The target is a bacterial protein containing a ParE-like toxin domain. Its binding site spans helices, strands and loops, mixing nonpolar side chains with charged and polar ones.

Target sequence: MKHLTLPRFWQCYHQLPKEIQALADKNYELLKVDPYHPSLHFKKVGRRKQLQSVRVGDSYRALGVEKSEGIVWFWIGTHGDYDAILAQK

Starting nanobody sequence: EVQLVESGGGVVQPGGSLRLSCAASGFTLSDYLMYWYRQAAGIERELIARIYPDGSTKYVDSVKGRFTISRDNSENTMYLQMNSLRAEDTGLYYCAKFNLEDDEDFEWIWGQGTLVTVSS

Folding the sequences together gives this model.
């Protein structure tokens, strides 16, 4: 399974504390080699979209969308922002 | 069409105040997590404040206690009250939301920005 990132993911990423950026880097490498590692909590979220999420520490989450060529990661932020974004509409 | 339009920027002296506005159209502002960002010359945009659908707010440390985000749902407008302004607050100020309504368009929606200059 391929993992890709959009420019807008990096816009979110650069707003994170440095220690969270480092953890996101570590989790991205782990996602590529062992996507079902328990620390990732890699899962499908949402009802009608092919959204995927992973944990980045206790308080942060990343969002991606499943496409034919793999998962395209487009957002990373706090758990609170993640909940608010998923509840929109 | 979803649009955000910032206004209220200007030139102020250190210690002064400004109130920025972010008028939203094409969506109900209070249904979304809304952000304020700023950008100094040659630097990436910096998140400074946000307001959640439930009305709760969060601020970065550099503006906490000086800036207040609020909204007026009848005007579909978000505000940033900026007090005790400092030279380092100079920059373009943007309001934003993250768009998650369509599978094909996961993107930031930005306004055009409004310039705040703090100088003596």
């Amino acid at each position: 399974m391929k993992h890709l990132t959009l420019p807008r993911f990096w816009q979110c990423y650069h707003q994170l504390p440095k220690e969270i950026q480092a953890l996101a880097d570590k989790n991205y490498e782990l996602l590529k080699v062992d996507p079902y590692h328990p620390s990732l909590h890699f899962k499908k979220v949402g009802r009608r979209k092919q959204l995927q999420s992973v944990r980045v520490g206790d308080s942060y989450r990343a969002l991606g969308v499943e496409k034919s060529e793999g998962i395209v990661w487009f957002w990373i932020g706090t758990h609170g922002d993640y909940d608010a974004i998923l509840a929109q509409k | 069409e979803v649009q955000l339009v910032e206004s209220g920027g200007g030139v102020v002296q250190p210690g002064g105040s400004l109130r920025l506005s972010c008028a939203a159209s094409g969506f109900t502002l209070s249904d979304y997590l809304m952000y304020w960002y700023r950008q100094a010359a040659g630097i990436e945009r910096e998140l400074i404040a946000r307001i959640y659908p439930d009305g709760s707010t969060k601020y970065v440390d550099s503006v906490k206690g000086r800036f207040t985000i609020s909204r007026d749902n009848s005007e579909n407008t978000m505000y940033l009250q900026m007090n005790s302004l400092r030279a380092e607050d100079t920059g373009l100020y943007y309001c934003a939301k993250f768009n998650l309504e369509d599978d094909e368009d996961f993107e930031w929606i930005w306004g055009q920005g409004t310039l705040v200059t703090v100088s003596s």

All structures and binding outcomes here are computed, not measured. Numbering runs sequentially along each chain, following no antibody scheme.

At the start, the binder's Leu33 and Tyr35 in CDR1 and Arg50 and Tyr52 in CDR2 gather around target Asp81. CDR3 covers the target's strand residues Leu51, Val65, Phe74 and Trp75 and reaches its helical Arg8 and Cys12. Each variant is made from the best design so far, called the working design.

Does predicted binding go up, go down or stay flat with R50P? Down. Binder Arg50 packs against target Asp81 and forms a salt bridge with it, whereas the proline variant has no reliable bound pose. Proline offers neither the reach nor the positive charge to pair with this acid, which probably explains the drop. Arg50 stays.

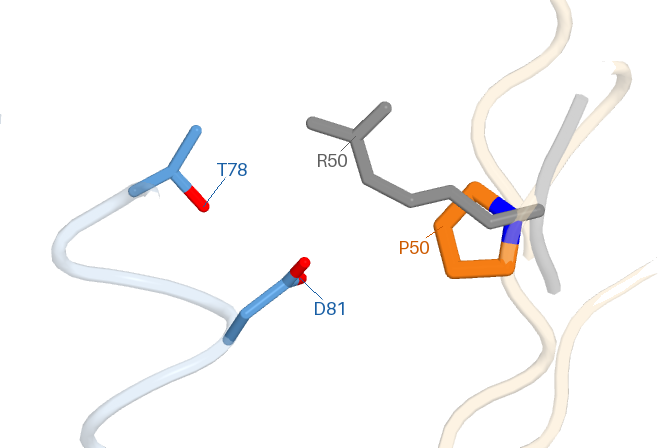
R50P near target Thr78 and Asp81, with the old side chain gray, the new one orange and target residues blue. Here and below, any dashes link polar atoms that lie close in one sampled model; a bond that most other predictions lack is treated as absent in the text.

What is the predicted binding outcome of F106P, in CDR3? No meaningful shift. Phe106 lies against target Leu51, Val65 and Phe74 and makes a backbone hydrogen bond to Arg8. Proline keeps only the Phe74 contact, and binder Phe98 loses target Trp75. However, binder Glu104 gains a backbone hydrogen bond to target Arg48, and binder Asp105 a salt bridge to target Lys67. The changes may cancel, and the working design keeps Phe106.

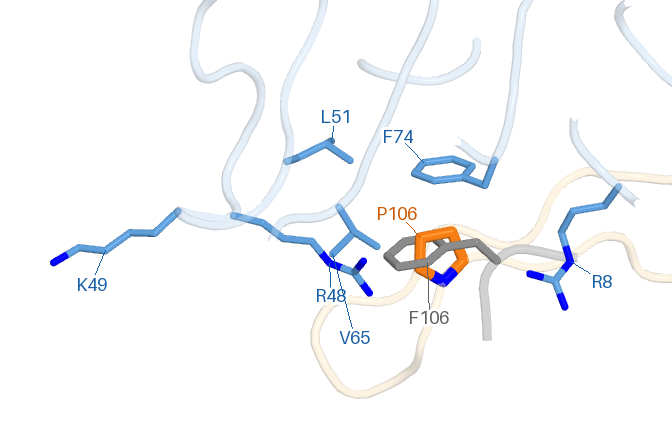
F106P with target Arg8, Arg48, Leu51, Val65 and Phe74.

Would W108L tighten or loosen the modelled grip on the target? Loosen it. Trp108, in CDR3, rests on target Cys12, and with leucine the binder cannot be placed with confidence. Leucine is also hydrophobic, but may be too small to replace the broad indole ring. Trp108 remains.

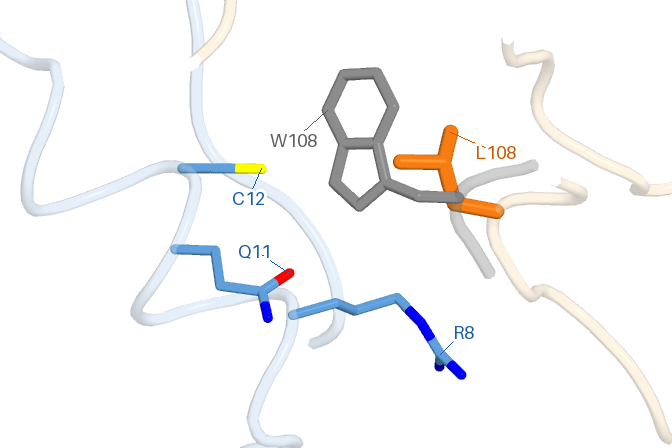
W108L beside target Arg8, Gln11 and Cys12.

Is the F98Y variant expected to bind better or worse than the working design? Worse. Phe98, in CDR3, sits against target Phe74 and Trp75, and tyrosine yields no convincing complex. Its added hydroxyl may be costly to bury among nonpolar rings, so the mutation is left behind.

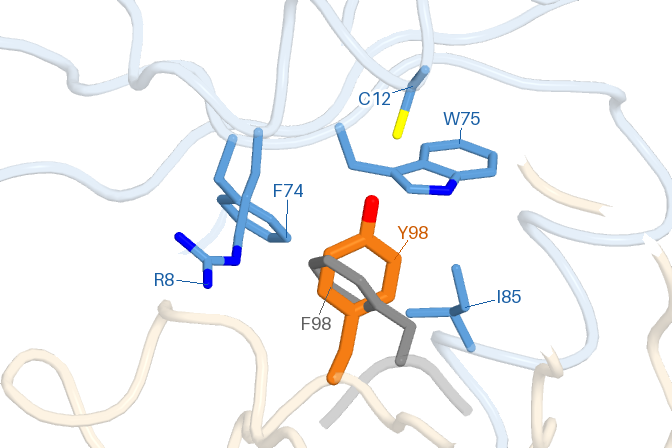
F98Y with target Phe74, Trp75 and Ile85.

Up, down or flat: how do L33Q and E107D together affect predicted binding? Down. Binder Leu33 contacts target Asp81 and Ala84, with a backbone hydrogen bond to Gln88, while Glu107 in CDR3 leans on target Arg8. The variant's pose is uncertain. Either the added polarity at 33 or the shorter acid at 107 could be responsible, and the pair is set aside.

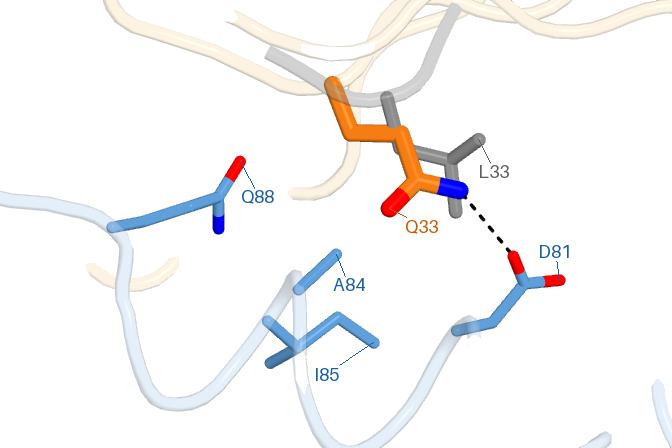
L33Q among target Asp81, Ala84, Ile85 and Gln88.

What is the computed outcome of pairing F98I with E107D? An improvement. Like phenylalanine, binder Ile98 contacts target Phe74 and Trp75, but it adds packing on Ile85 and a backbone hydrogen bond to Gln88. Binder Asp107 gives up target Arg8 and only grazes Leu6. Framework Glu44 gains contacts with target Gln11 and His14, although binder Arg45, Leu100 and Phe106 lose interactions and Arg45 nears the like-charged target Arg8.

A branched aliphatic side chain may suit this hydrophobic patch, but neither mutation can be credited alone. Both enter the working design.

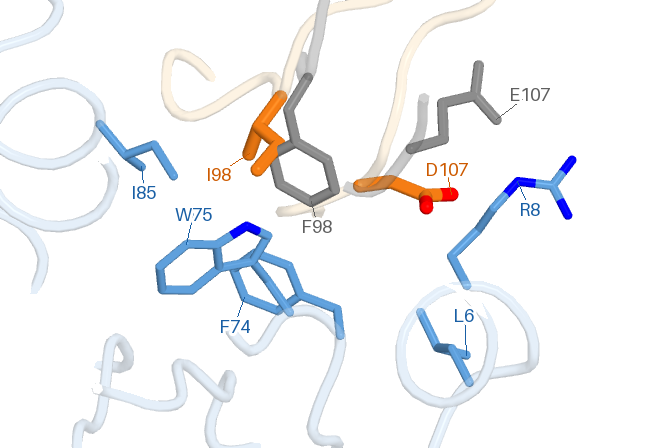
F98I and E107D with target Leu6, Arg8, Phe74, Trp75 and Ile85.

Would Y52N tighten or loosen the predicted grip? Loosen it greatly. Binder Tyr52 hydrogen-bonds to target Asp81 and packs against both Asp81 and Ala84. With asparagine, no dependable pose emerges. An amide can form hydrogen bonds, but this one probably lacks the reach and flat surface that the ring brings to the helix. Tyr52 stays.

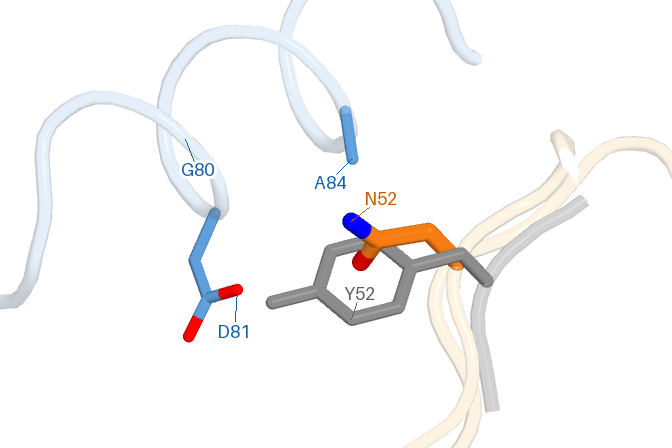
Y52N near target Gly80, Asp81 and Ala84.

Would a variant carrying D103E and W108M bind better or worse? Worse, by prediction. Binder position 103 has no steady target contact with either acid. Trp108 now packs against target Arg8, Cys12 and Trp75 and hydrogen-bonds to the Phe74 backbone, whereas methionine merely brushes Arg8. A new salt bridge from binder Asp107 to target Arg8 apparently cannot compensate. Losing the indole is the likelier cause, though it is not isolated here, and neither mutation is kept.

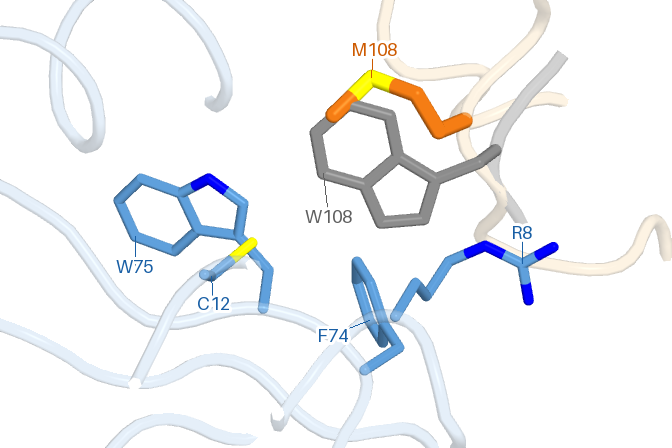
W108M with target Arg8, Cys12, Phe74 and Trp75.

Which way does predicted binding move with W108L, now that Ile98 and Asp107 are present? Sharply down. The model finds no trustworthy placement for this variant. Leucine lacks both tryptophan's broad face and its ring NH, a donor for the backbone of target Phe74. The steeper penalty may reflect the larger role Trp108 plays in this working design, which retains it.

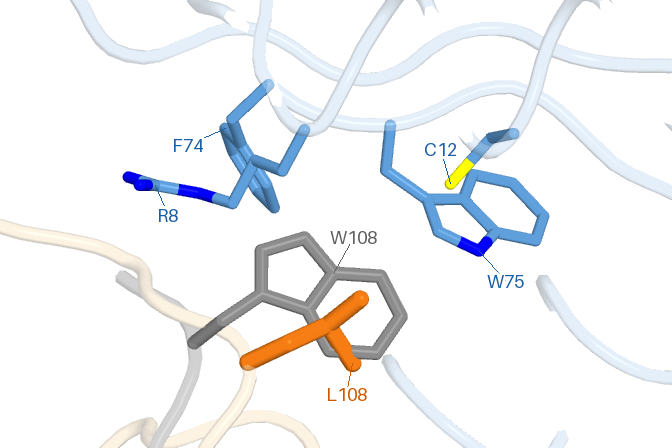
W108L with target Arg8, Cys12, Phe74 and Trp75.

What is the expected binding outcome of L33V with F106H? A large reduction. Binder Leu33 lies on target Asp81 and Ala84, and binder Phe106 on target Leu51 and Val65, but the variant has no well-defined pose. Valine shortens one side chain and histidine makes the other more polar. Either could weaken packing, and both are dropped.

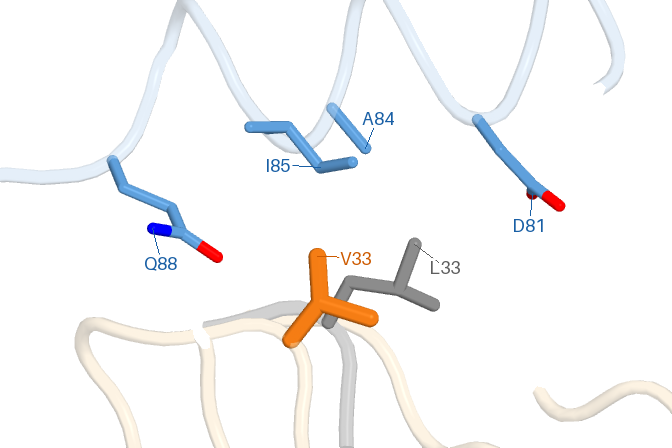
L33V beside target Asp81, Ala84, Ile85 and Gln88.

Would Y32N, in CDR1, tighten or loosen the computed grip? Tighten it. Tyr32 rests on target Gln88 and hydrogen-bonds to the Lys89 backbone. Asn32 keeps the packing and bonds to Gln88 instead, plausibly a good match because amides both donate and accept hydrogen bonds. Binder Tyr35 also recovers a hydrogen bond to target Asp81, and binder Asp102 engages target Arg48. Asn32 joins the working design.

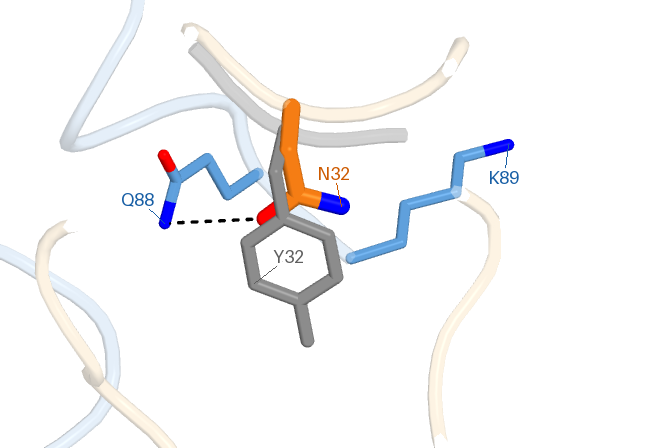
Y32N next to target Gln88 and Lys89.

Is L33V alone predicted to bind better or worse than the working design? Far worse. Binder Leu33 now reaches target Ile85 as well as Asp81 and Ala84, and valine leaves the complex unresolved. This time the cost belongs to one mutation: a shorter side chain, branched nearer the backbone, probably cannot fill the same space against the helix. Leu33 remains.

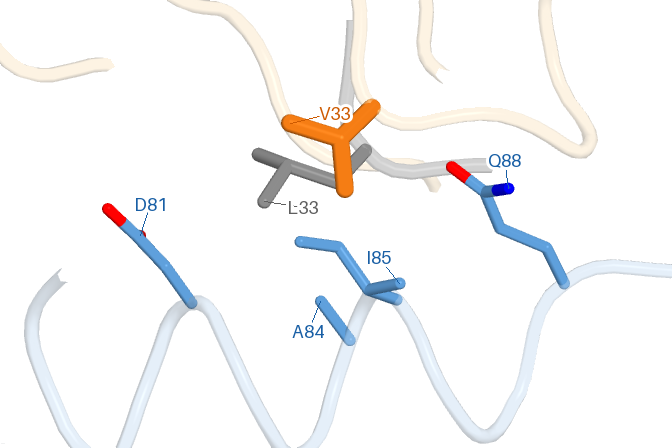
L33V with target Asp81, Ala84, Ile85 and Gln88.

Is modelled binding up, down or flat with D103E? Flat. Asp103, in CDR3, skims target Arg48, and the longer glutamate skims target Gln50 too. Binder Glu104 gains a backbone hydrogen bond to target Lys67, while binder Asp102 stops packing on target Arg48. Exchanging acids at the rim seems to matter little, and Asp103 stays.

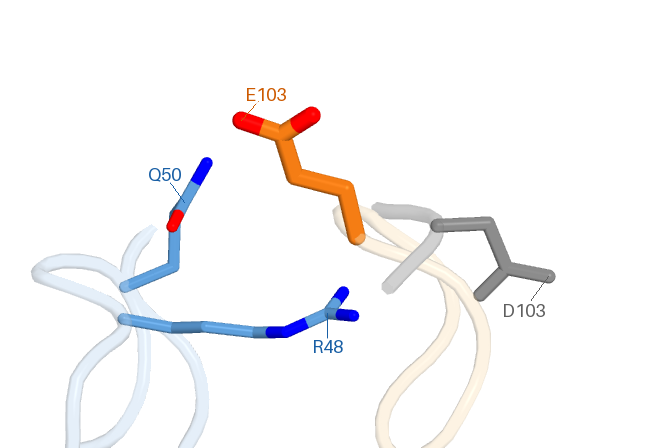
D103E near target Arg48 and Gln50.

What does K97T, at the base of CDR3, bring to predicted binding? A reduction. Lysine and threonine both make only glancing contact with target Gln88, so their own contacts do not explain the result. Elsewhere, binder Tyr35 loses its bond to target Asp81, and binder Asp102 releases target Arg48. Lys97 may support the loops indirectly, and it is retained.

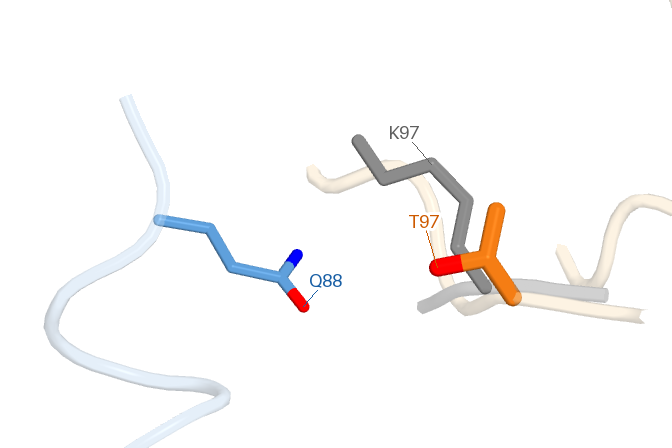
K97T beside target Gln88.

Would F106P tighten or loosen the predicted grip of the current working design? Tighten it. Proline now preserves phenylalanine's packing on target Arg48, Leu51, Val65 and Phe74. Binder Leu100 replaces Asp102 as a backbone hydrogen-bond partner for target Arg48, binder Asp105 settles on target Val65, and framework Arg45 meets target Gln11.

The same mutation is neutral in the starting design. With Asn32, Ile98 and Asp107 present, the loop may adopt a shape that proline's rigid ring supports. Pro106 is carried forward.

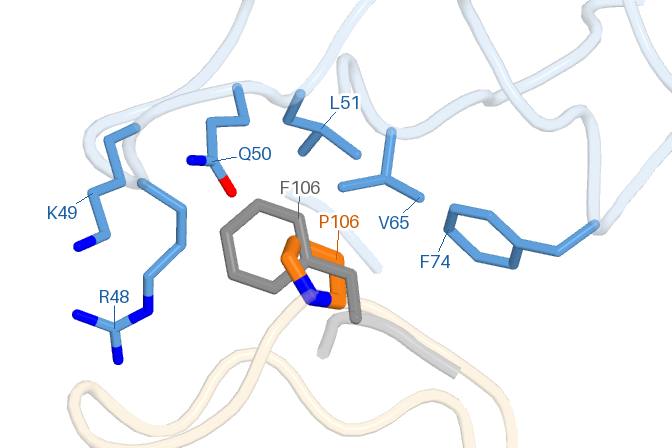
F106P among target Arg48, Leu51, Val65 and Phe74.

Would P53A combined with I98F bind better or worse? Far worse, in the model. Pro53, in CDR2, lightly touches target Ala84, and alanine has no steady contact. Binder Phe98 keeps the same partners as isoleucine, so local contacts explain little. Amid gains and losses elsewhere, binder Leu33 leaves target Ile85 and framework Glu44 leaves target Gln11 and His14. A bulkier ring or a looser CDR2 could shift the binder, but the effects cannot be separated. Pro53 and Ile98 stay.

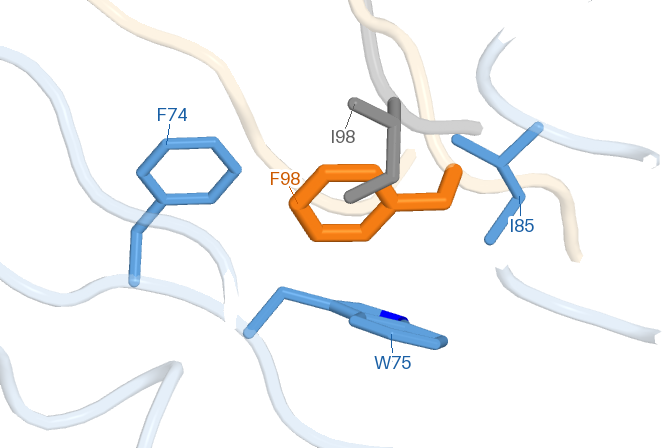
I98F with target Phe74, Trp75 and Ile85.

Does P106T send predicted binding up or down, or leave it flat? Down. Threonine keeps target Val65 and Phe74 and hydrogen-bonds to Lys49, but lacks proline's contacts with Arg48 and Leu51. Binder Asp105 also stops packing on target Val65, as does binder Trp108 on target Phe74. The new polar bond seems a poor trade for proline's packing and rigidity, so Pro106 remains.

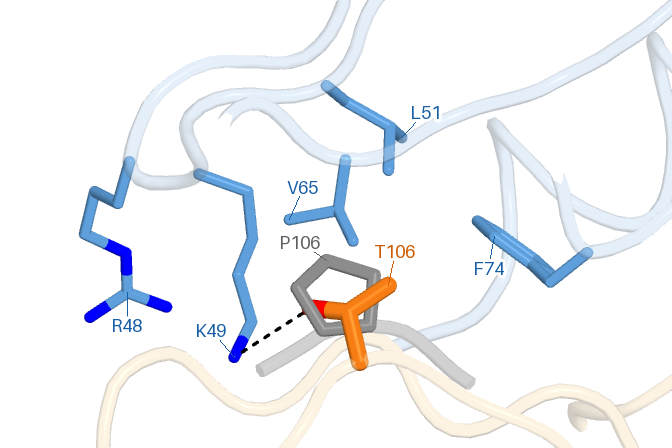
P106T with target Arg48, Lys49, Leu51, Val65 and Phe74.

The best design overall carries Y32N, F98I, F106P and E107D. It is predicted to bind far better than the start, with a confidently modelled interface.

Final sequence: EVQLVESGGGVVQPGGSLRLSCAASGFTLSDNLMYWYRQAAGIERELIARIYPDGSTKYVDSVKGRFTISRDNSENTMYLQMNSLRAEDTGLYYCAKINLEDDEDPDWIWGQGTLVTVSS

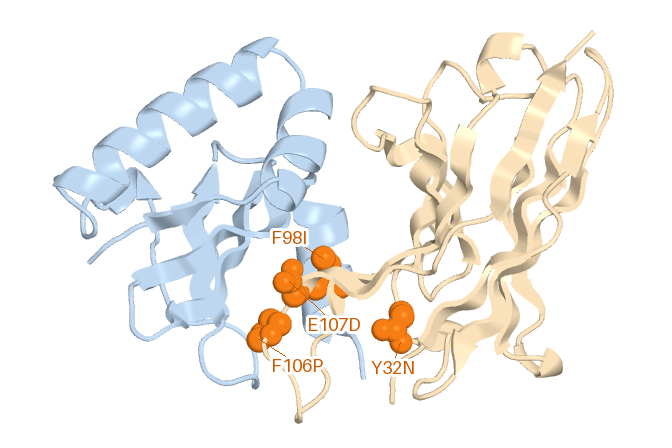
The final complex, with the target pale blue, the binder pale orange and side chains that differ from the start as orange spheres.

What, then, does this target want from a binder? Over the target's strands, the predictions favor nonpolar CDR3 side chains of particular shapes. Binder Trp108 spans target Arg8, Cys12, Phe74 and Trp75 and bonds to the Phe74 backbone. Binder Ile98, favored in combination with Asp107, meets target Phe74, Trp75 and Ile85. Binder Pro106 covers target Leu51 and Val65 when the other retained mutations are present. Beside these, the binder's acidic Asp105 and Asp107 form salt bridges with target Lys67 and Arg8 in the final model.

Around target Asp81 and Ala84, the predictions favor the binder's positive Arg50, aromatic Tyr52 and full-length Leu33, with Tyr35 adding a hydrogen bond. They also favor a small amide at binder position 32, facing target Gln88, and keeping Lys97 despite its slight contact. The binder changes they argue against are shrinking Leu33, Tyr52 or Trp108, replacing Arg50 with proline, and putting tyrosine at 98 or threonine at 106, where hydroxyl groups would approach the target's hydrophobic patch.